The target was a bacterial lysozyme.

Target sequence: MGYGYLIPKNEWDIYKNGITKEIAEELFLRKVPRFQENVQSKIKVDINQNQFDALVLLCYNIGEGNFNSSSVLKLVNGGSAPVYGNNIDNAWLAWNKSQGKVMQGIIKRRKCELNVYHKGVYEKW

Starting minibinder sequence: MLSEKAEKVFEEALRDEIIRRALKAVAEALKKAREKGVSEEKVVEIFKEAVLALYQPFAASYGDSSLFEEFKKEFEKNPREVIRRILERLRQ

Co-folded model of the target and the binder:
Amino acid sequence: MGYGYLIPKNEWDIYKNGITKEIAEELFLRKVPRFQENVQSKIKVDINQNQFDALVLLCYNIGEGNFNSSSVLKLVNGGSAPVYGNNIDNAWLAWNKSQGKVMQGIIKRRKCELNVYHKGVYEKW
Amino acid sequence: MLSEKAEKVFEEALRDEIIRRALKAVAEALKKAREKGVSEEKVVEIFKEAVLALYQPFAASYGDSSLFEEFKKEFEKNPREVIRRILERLRQ
């Protein structure tokens, strides 16, 4: 049950009524296997558990279609994304907008995901 | 042919300063690559990949998956015309 504290902080504010915390965690855990299966099916290289977890979080947040064609996935699989300097952080942090506008809350979420990816640090965001 | 919504969102992306700077840098690098003998076909493909990689998160931020897919299909169908439009907008 390593995913309970992976619920994004902005979604957590919606669920902060106390009685919904256990329900919110159960709903998240019901959805996770779908995104785990998608990420597992698209990764072509060996990665560790914290890298896998971070990719699942990104896939959950941006959607399977977006993840599957993303520069992030391409870089993980050893491909190139020159517009991002072949730097996975740049490709990851490009997912930072709502309706064409940069959103600081989304940037914070991407940075927390990258901490999981690089360091295995599972923080609330 | 892009839908009206897809056209508007693409034009908004070409007003984004980060996207504009990235595409200008790619265009300059590809101009130099052509001078060193890289084929026109390869230059077009590299520019297309750069544009799609930059545009995908922007288009996705509108919550409508058809926006990126329409643009991608149009780019694949008419790559030189899409590139011409982009380069024209970058000069403005």
């Amino acid at each position: 049950m390593g995913y309970g504290y992976l619920i994004p902080k902005n979604e957590w504010d919606i669920y902060k009524n106390g009685i919904t915390k256990e329900i919110a965690e159960e709903l998240f855990l019901r959805k996770v296997p779908r995104f785990q299966e998608n990420v597992q099916s698209k990764i072509k290289v060996d990665i560790n558990q914290n890298q896998f977890d971070a990719l699942v979080l990104l896939c959950y947040n941006i959607g399977e279609g977006n993840f599957n064609s993303s520069s992030v996935l391409k870089l993980v699989n050893g491909g190139s994304a020159p517009v991002y300097g072949n730097n996975i952080d740049n490709a990851w942090l490009a997912w930072n907008k709502s309706q064409g506008k940069v959103m600081q809350g989304i940037i914070k979420r991407r940075k927390c995901e990258l901490n999981v990816y690089h360091k295995g640090v599972y923080e609330k965001w | 042919m892009l839908s009206e919504k897809a056209e508007k969102v693409f034009e908004e992306a070409l007003r984004d300063e980060i996207i504009r700077r990235a595409l200008k840098a790619v265009a300059e690098a590809l101009k130099k690559a052509r001078e060193k003998g890289v084929s026109e076909e390869k230059v077009v493909e590299i520019f297309k990949e750069a544009v799609l990689a930059l545009y995908q998160p922007f288009a996705a931020s509108y919550g409508d998956s058809s926006l990126f897919e329409e643009f991608k299909k149009e780019f694949e169908k008419n790559p030189r015309e899409v590139i011409r439009r982009i380069l024209e907008r970058l000069r403005q």

All structures and effects described here were computed, and none was measured in an experiment.

## Step 1: E11R/Q56D/P57V

With E11R/Q56D/P57V, the binder scored far below the starting design, which remained the template for further swaps. Binder Q56 had hydrogen-bonded to target S69 and the backbone of target N66 while resting on target W95, and binder P57 had lain against target A94 and W95. E11, in binder helix 1, had no steady contact. The variant could not be placed reliably, perhaps because the shorter, charged aspartate could not reproduce glutamine's bonds.

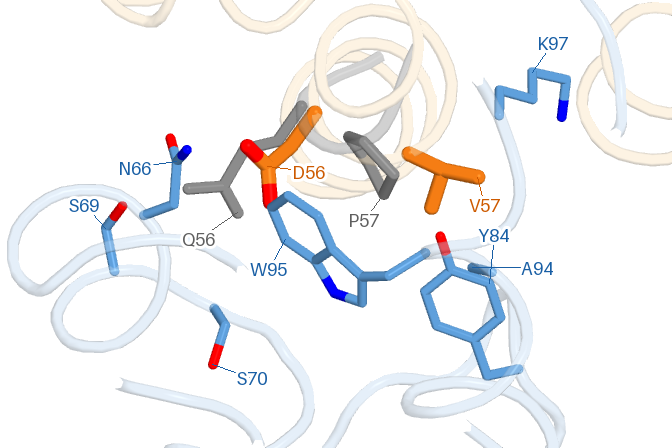
Q56D/P57V laid onto the template's pose near target N66, S69, A94 and W95, with old side chains in gray, new ones in orange and target residues in blue. Throughout, dashed lines are the polar contacts of just the one model drawn; some don't hold up in repeat predictions, and the text doesn't count them.

## Step 2: R34K/A60G/R89K

The modelled interface probably deteriorated with R34K/A60G/R89K, and the swaps were dropped. Binder positions 34 and 89 made no lasting contact with either side chain. In binder helix 3, A60 had rested on target W95, whereas glycine only grazed target N66 and W95. Removing the methyl group may have cost some packing and made the helix more flexible.

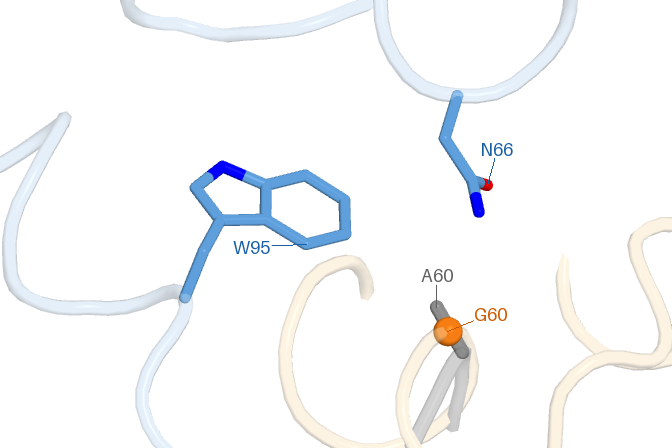
A60G beside target N66 and W95.

## Step 3: A60V/S61H

A60V/S61H made the design far less likely to bind, by the model. Next to the binder's A60, S61 had fitted against target K97 and S98, with a backbone-to-backbone hydrogen bond to target Q99 and another bond to the backbone of target G100. No dependable binding mode emerged for the variant. Both swaps added bulk where the chains ran close together, so crowding was a plausible cause.

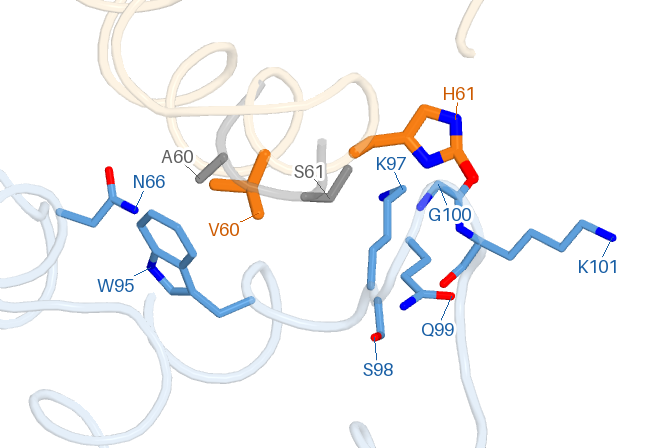
A60V/S61H with target N66, W95 and K97 through K101.

## Step 4: A50M/Y62Q

The pair A50M/Y62Q was computed to be unfavorable. Binder A50 had only brushed target V83, and methionine reached target P82. However, binder Y62 had lain against target Q99 and G100, which glutamine hardly reached, and binder L54 lost its contact with target Y84. The new methionine contact apparently did not make up for these losses.

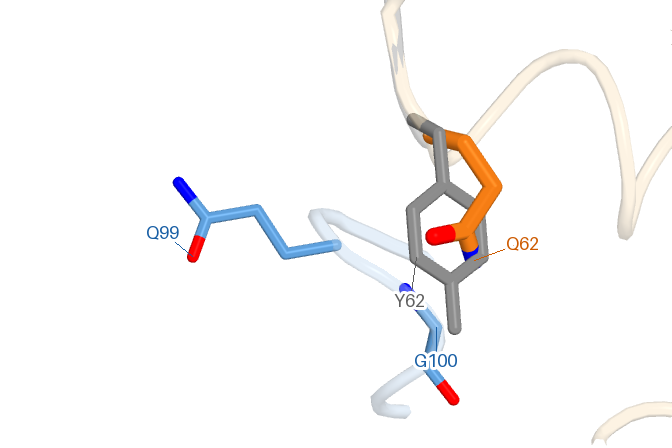
Y62Q next to target Q99 and G100.

## Step 5: Q56K/P57I

A much weaker binder was expected from Q56K/P57I. The model found no convincing placement to replace the one in which binder Q56 bonded to target N66 and S69 and binder P57 met target A94 and W95. Lysine cannot both donate and accept side-chain hydrogen bonds as glutamine does, and isoleucine is bulkier than proline's compact ring. Either could have spoiled the fit.

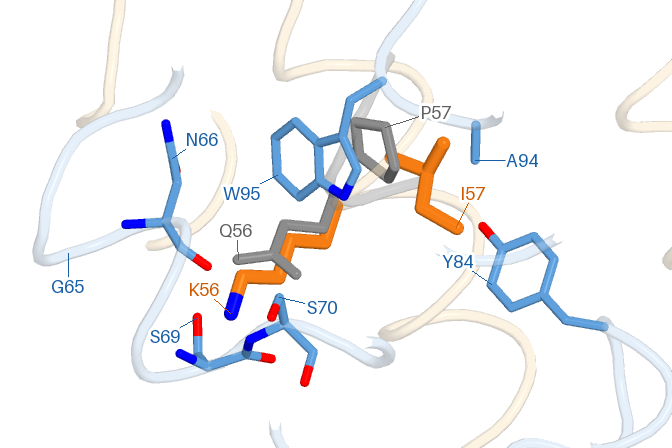
Q56K/P57I overlaid on the template's pose, with target N66, S69, A94 and W95.

## Step 6: R21T/V44I

R21T/V44I improved the modelled interface greatly, and this variant became the template. Neither position 21 in binder helix 2 nor position 44 in helix 3 touched the target steadily, before or after, so the contacts did not explain the gain. Better support for the binding helix was one possibility, but the shares of the two swaps could not be separated.

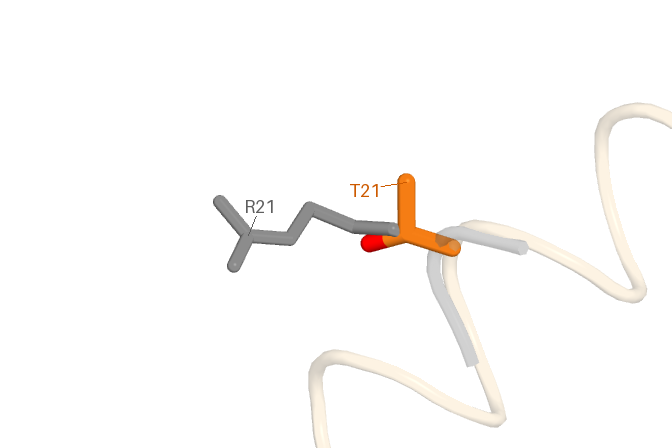
R21T on the binder, with no target residue close enough to be drawn.

## Step 7: L54V/Y62F

The L54V/Y62F variant scored far below the new template. Binder L54 had nestled against target V83 and Y84, and binder Y62 against target Q99 and G100, but the variant's position was too uncertain to assign contacts. Valine shortened the reach of one side chain and phenylalanine removed the hydroxyl of the other. Staying hydrophobic at 54 and aromatic at 62 was evidently not enough.

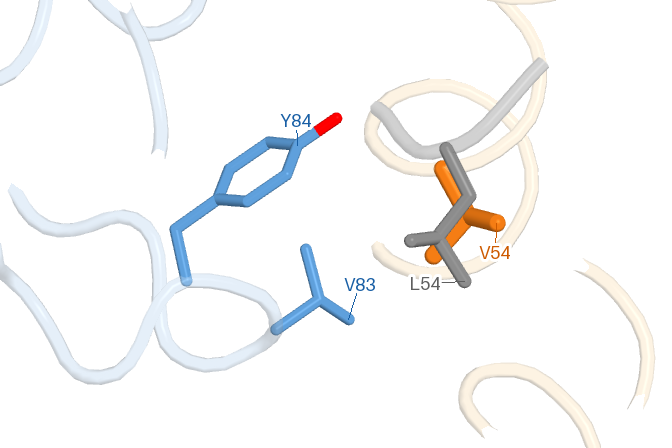
L54V laid onto the template's pose beside target V83 and Y84.

## Step 8: A53K/F58L

By the model, A53K/F58L left the design much less likely to bind. The backbone of binder A53 had hydrogen-bonded to target Y84, and the ring of binder F58 had leaned on target K97 and G100. No reliable complex was predicted afterward. A long lysine may have hindered the close approach that a backbone bond needs, and leucine may have covered the target loop less well than a flat ring.

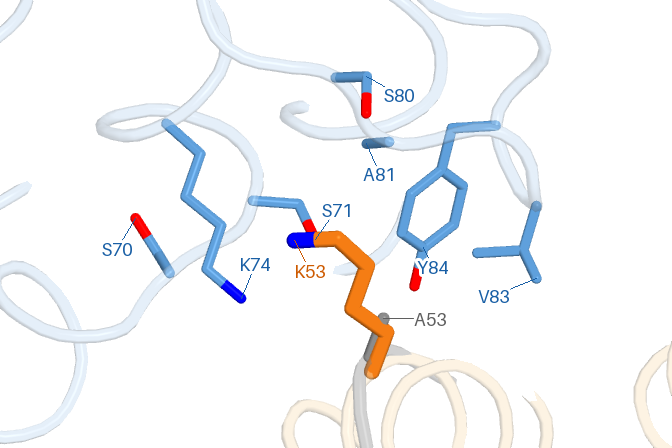
A53K on the template's pose, with target S71, K74, V83 and Y84 among the residues drawn.

## Step 9: A27K/R34L

A27K/R34L was computed to be favorable, and both swaps were carried forward. These positions in binder helix 2 had no steady target contact in either design, leaving the cause unclear. Lysine and leucine both suit helices, and they may have helped through the binder's own fold.

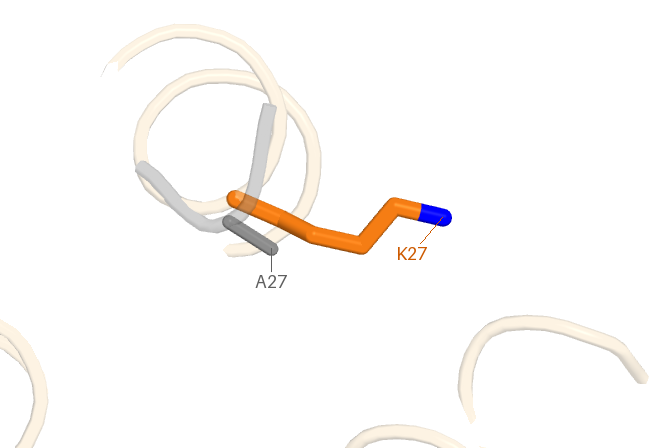
A27K, with no target residue within drawing distance.

## Step 10: L54I/P57I

The modelled interface deteriorated sharply with L54I/P57I. In the template, binder L54 met target V83 and Y84 and binder P57 met target A94 and W95, whereas the variant had no trustworthy placement. Both sites stayed nonpolar, which suggested that shape mattered here. Isoleucine branches close to the backbone and fills space differently from either original residue.

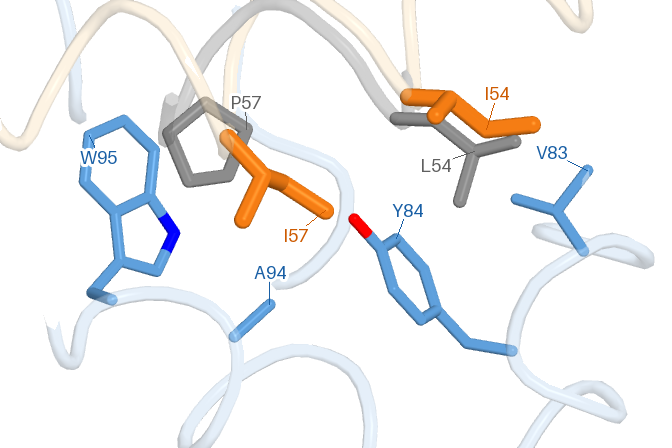
L54I/P57I superimposed on the template's pose, with target V83, Y84, A94 and W95.

## Step 11: A50T/P57R

With A50T/P57R, the design was expected to be a far weaker binder. Binder A50 had made only glancing contact with target V83, while binder P57 sat against target A94 and W95. The new contacts could not be established. Putting a long, charged arginine on that nonpolar patch seemed the likelier problem, although threonine could have contributed.

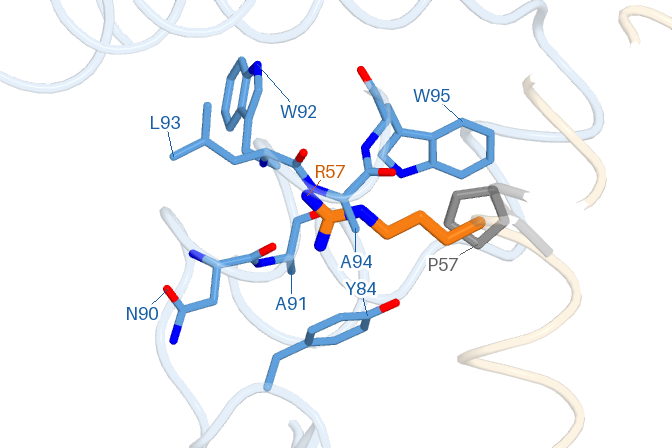
P57R laid onto the template's pose near target Y84 and N90 through W95.

## Step 12: V9L/L34R/L87I

V9L/L34R/L87I scored below the template and was not kept. None of these positions, in binder helices 1, 2 and 5, engaged the target steadily before or after, so the contacts offered no explanation. L34R reversed part of step 9. The decline was consistent with leucine being useful there, but the other two swaps prevented a firm conclusion.

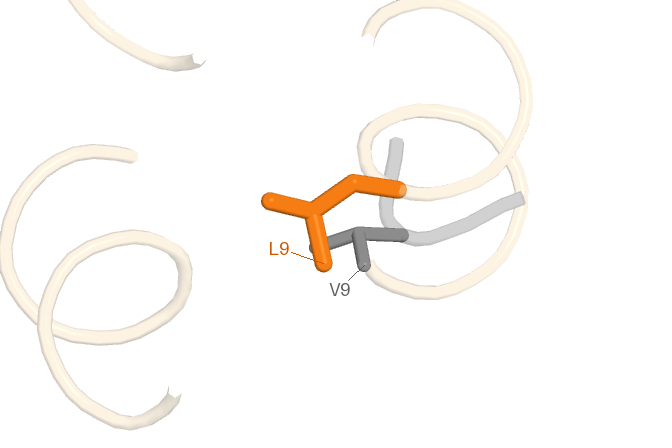
V9L on the binder, with no target residue near enough to show.

## Step 13: L54Y/Q56N/Y62H

The combination L54Y/Q56N/Y62H was computed to be strongly unfavorable. By this point, the template's Y62 hydrogen-bonded to the backbone of target Q99 as well as lying against target Q99 and G100. The variant gave no credible binding geometry. Histidine might have missed that bond, asparagine might have fallen short of target N66 and S69, and tyrosine might have crowded target V83 and Y84.

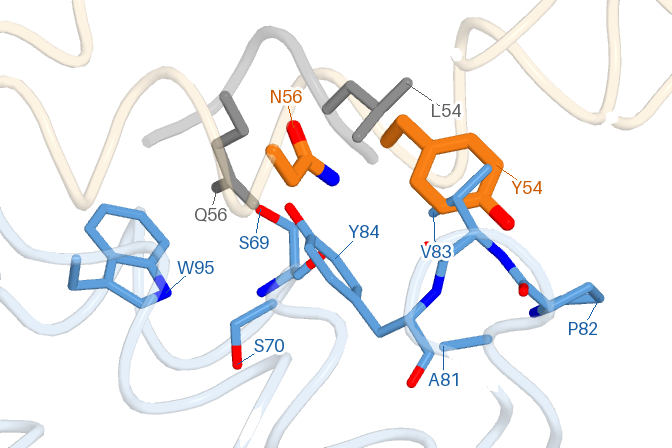
L54Y/Q56N overlaid on the template's pose, with target S69, V83, Y84 and W95.

## Step 14: D16Q/P57L

D16Q/P57L was far less likely to bind than the template, according to the model. D16, in a binder loop, had only skimmed target K97, whereas binder P57 was seated on target A94 and W95. The variant could not be positioned with confidence. Loss of proline was again the main suspect, though removing a negative charge near the target's lysine may also have mattered.

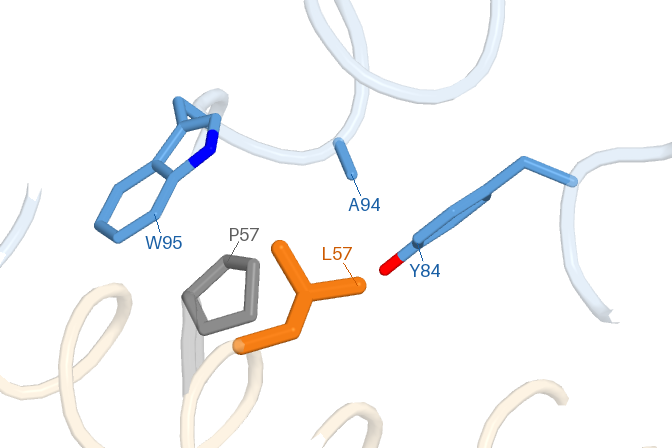
P57L on the template's pose beside target Y84, A94 and W95.

## Step 15: A53E/P57I

A53E/P57I brought a large deterioration in the modelled interface. Binder A53 had made the backbone bond to target Y84, and binder P57 had covered target A94 and W95. With no settled placement, neither contact could be traced in the variant. Long residues of both charges had now fared badly at binder position 53, which hinted at a size limit, but each had come with another interface swap.

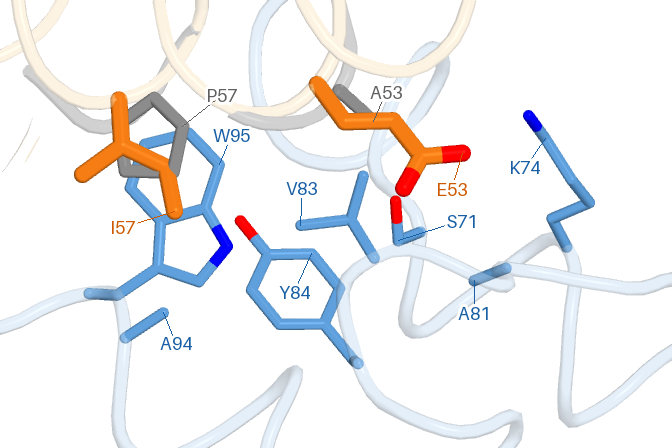
A53E/P57I with target S71, K74, V83, Y84, A94 and W95.

## Step 16: F10L/I18V/R85E

F10L/I18V/R85E was expected to give a stronger binder, and the variant took over as the template. The sites lay in binder helices 1, 2 and 5, and neither the old nor the new residues held any target contact that could explain the result. Two hydrophobic side chains became smaller and one charge was reversed, possibly adjusting internal packing or electrostatics.

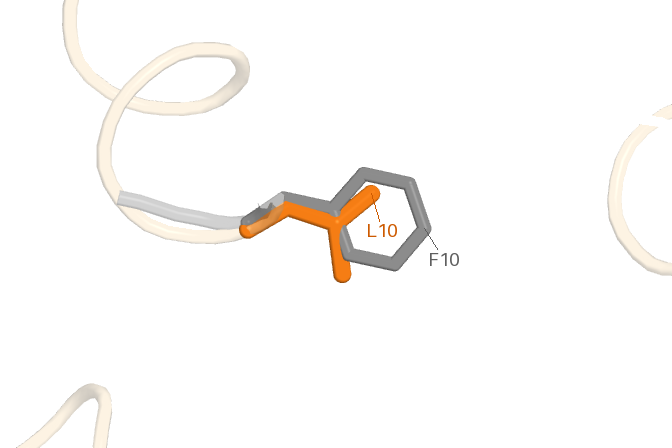
F10L, with no target residue close enough to appear.

## Step 17: L54I/A60S

With L54I/A60S, the design scored far below the template. Binder I54 kept leucine's contact with target V83 but lost the one with target Y84. Binder S60 stayed on target W95, as alanine had, and gained a hydrogen bond to target N66, while the binder shifted on the target. The added bond apparently could not offset the altered fit, and either swap could have caused the shift.

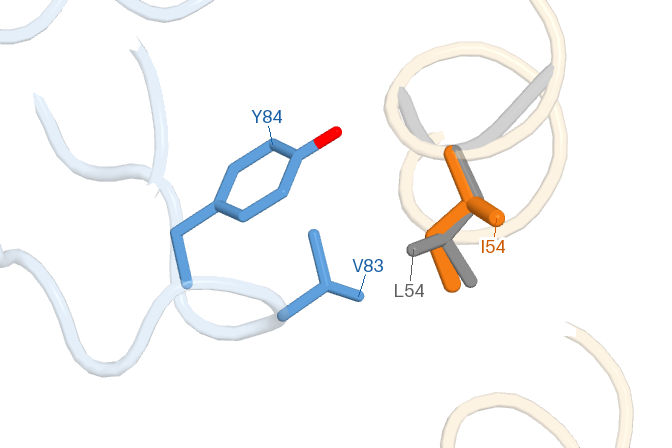
L54I next to target V83 and Y84.

## Step 18: A53F/Q56H/A60L

A53F/Q56H/A60L was computed to be highly unfavorable, and the template stood. The binder's A53 and A60 had sat close to target Y84 and W95, respectively, with binder Q56 between them bonding to target N66 and S69. The model offered no reliable arrangement for the variant. Larger residues at the alanine sites may have held the helix away, and histidine may have lacked glutamine's reach.

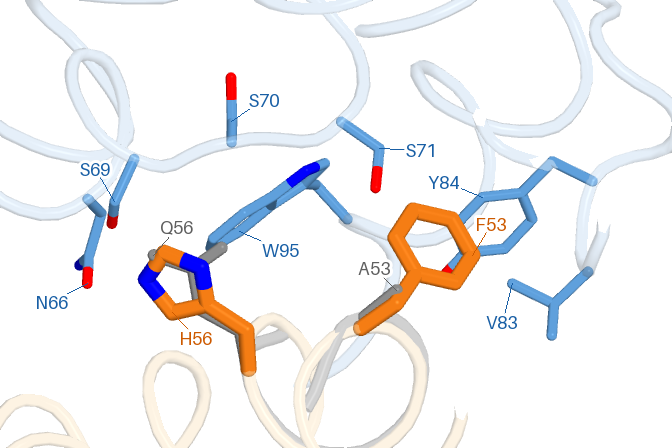
A53F/Q56H laid onto the template's pose, with target N66, S69, Y84 and W95.

## Final design and predicted preferences

The best design came from step 16 and carried F10L/I18V/R21T/A27K/R34L/V44I/R85E. It scored far above the starting design, and its interface was predicted with confidence.

Final sequence: MLSEKAEKVLEEALRDEVIRTALKAVKEALKKALEKGVSEEKVIEIFKEAVLALYQPFAASYGDSSLFEEFKKEFEKNPREVIREILERLRQ

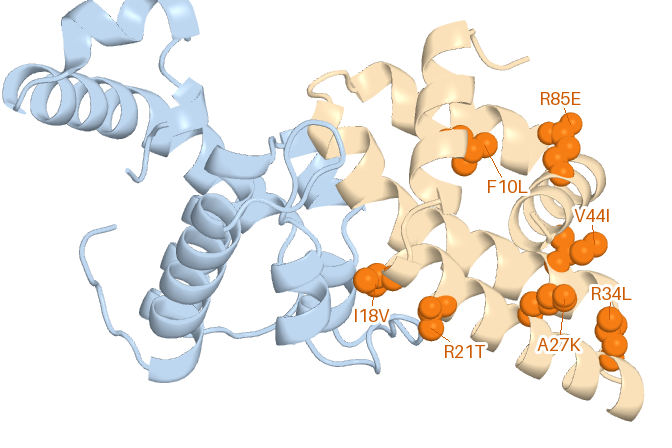
The whole final complex, with the target in pale blue, the binder in pale orange and side chains that differ from the start as orange spheres.

The predictions favored keeping the binding face of binder helix 3 intact. At one end, this meant a small A53, whose backbone bonded to target Y84, and a leucine at 54 that reached both target V83 and Y84. In the middle, the Q56 amide bonded to target N66 and S69, while Q56, the compact P57 and the small A60 gathered around target W95. At the other end, aromatic F58 and Y62 and a small, polar S61 held the target loop from K97 to G100 through packing and hydrogen bonds to its backbone.

The predictions disfavored variants that added bulk or charge at the binder's small interface residues, replaced P57 or Q56, reshaped L54, or altered the aromatic side chains. Even conservative swaps on this face fared poorly, although all came in combinations, so the needs of each position remained inferences. Every computed gain came from positions without steady target contact, favoring a binder that preserved this face and varied the scaffold around it.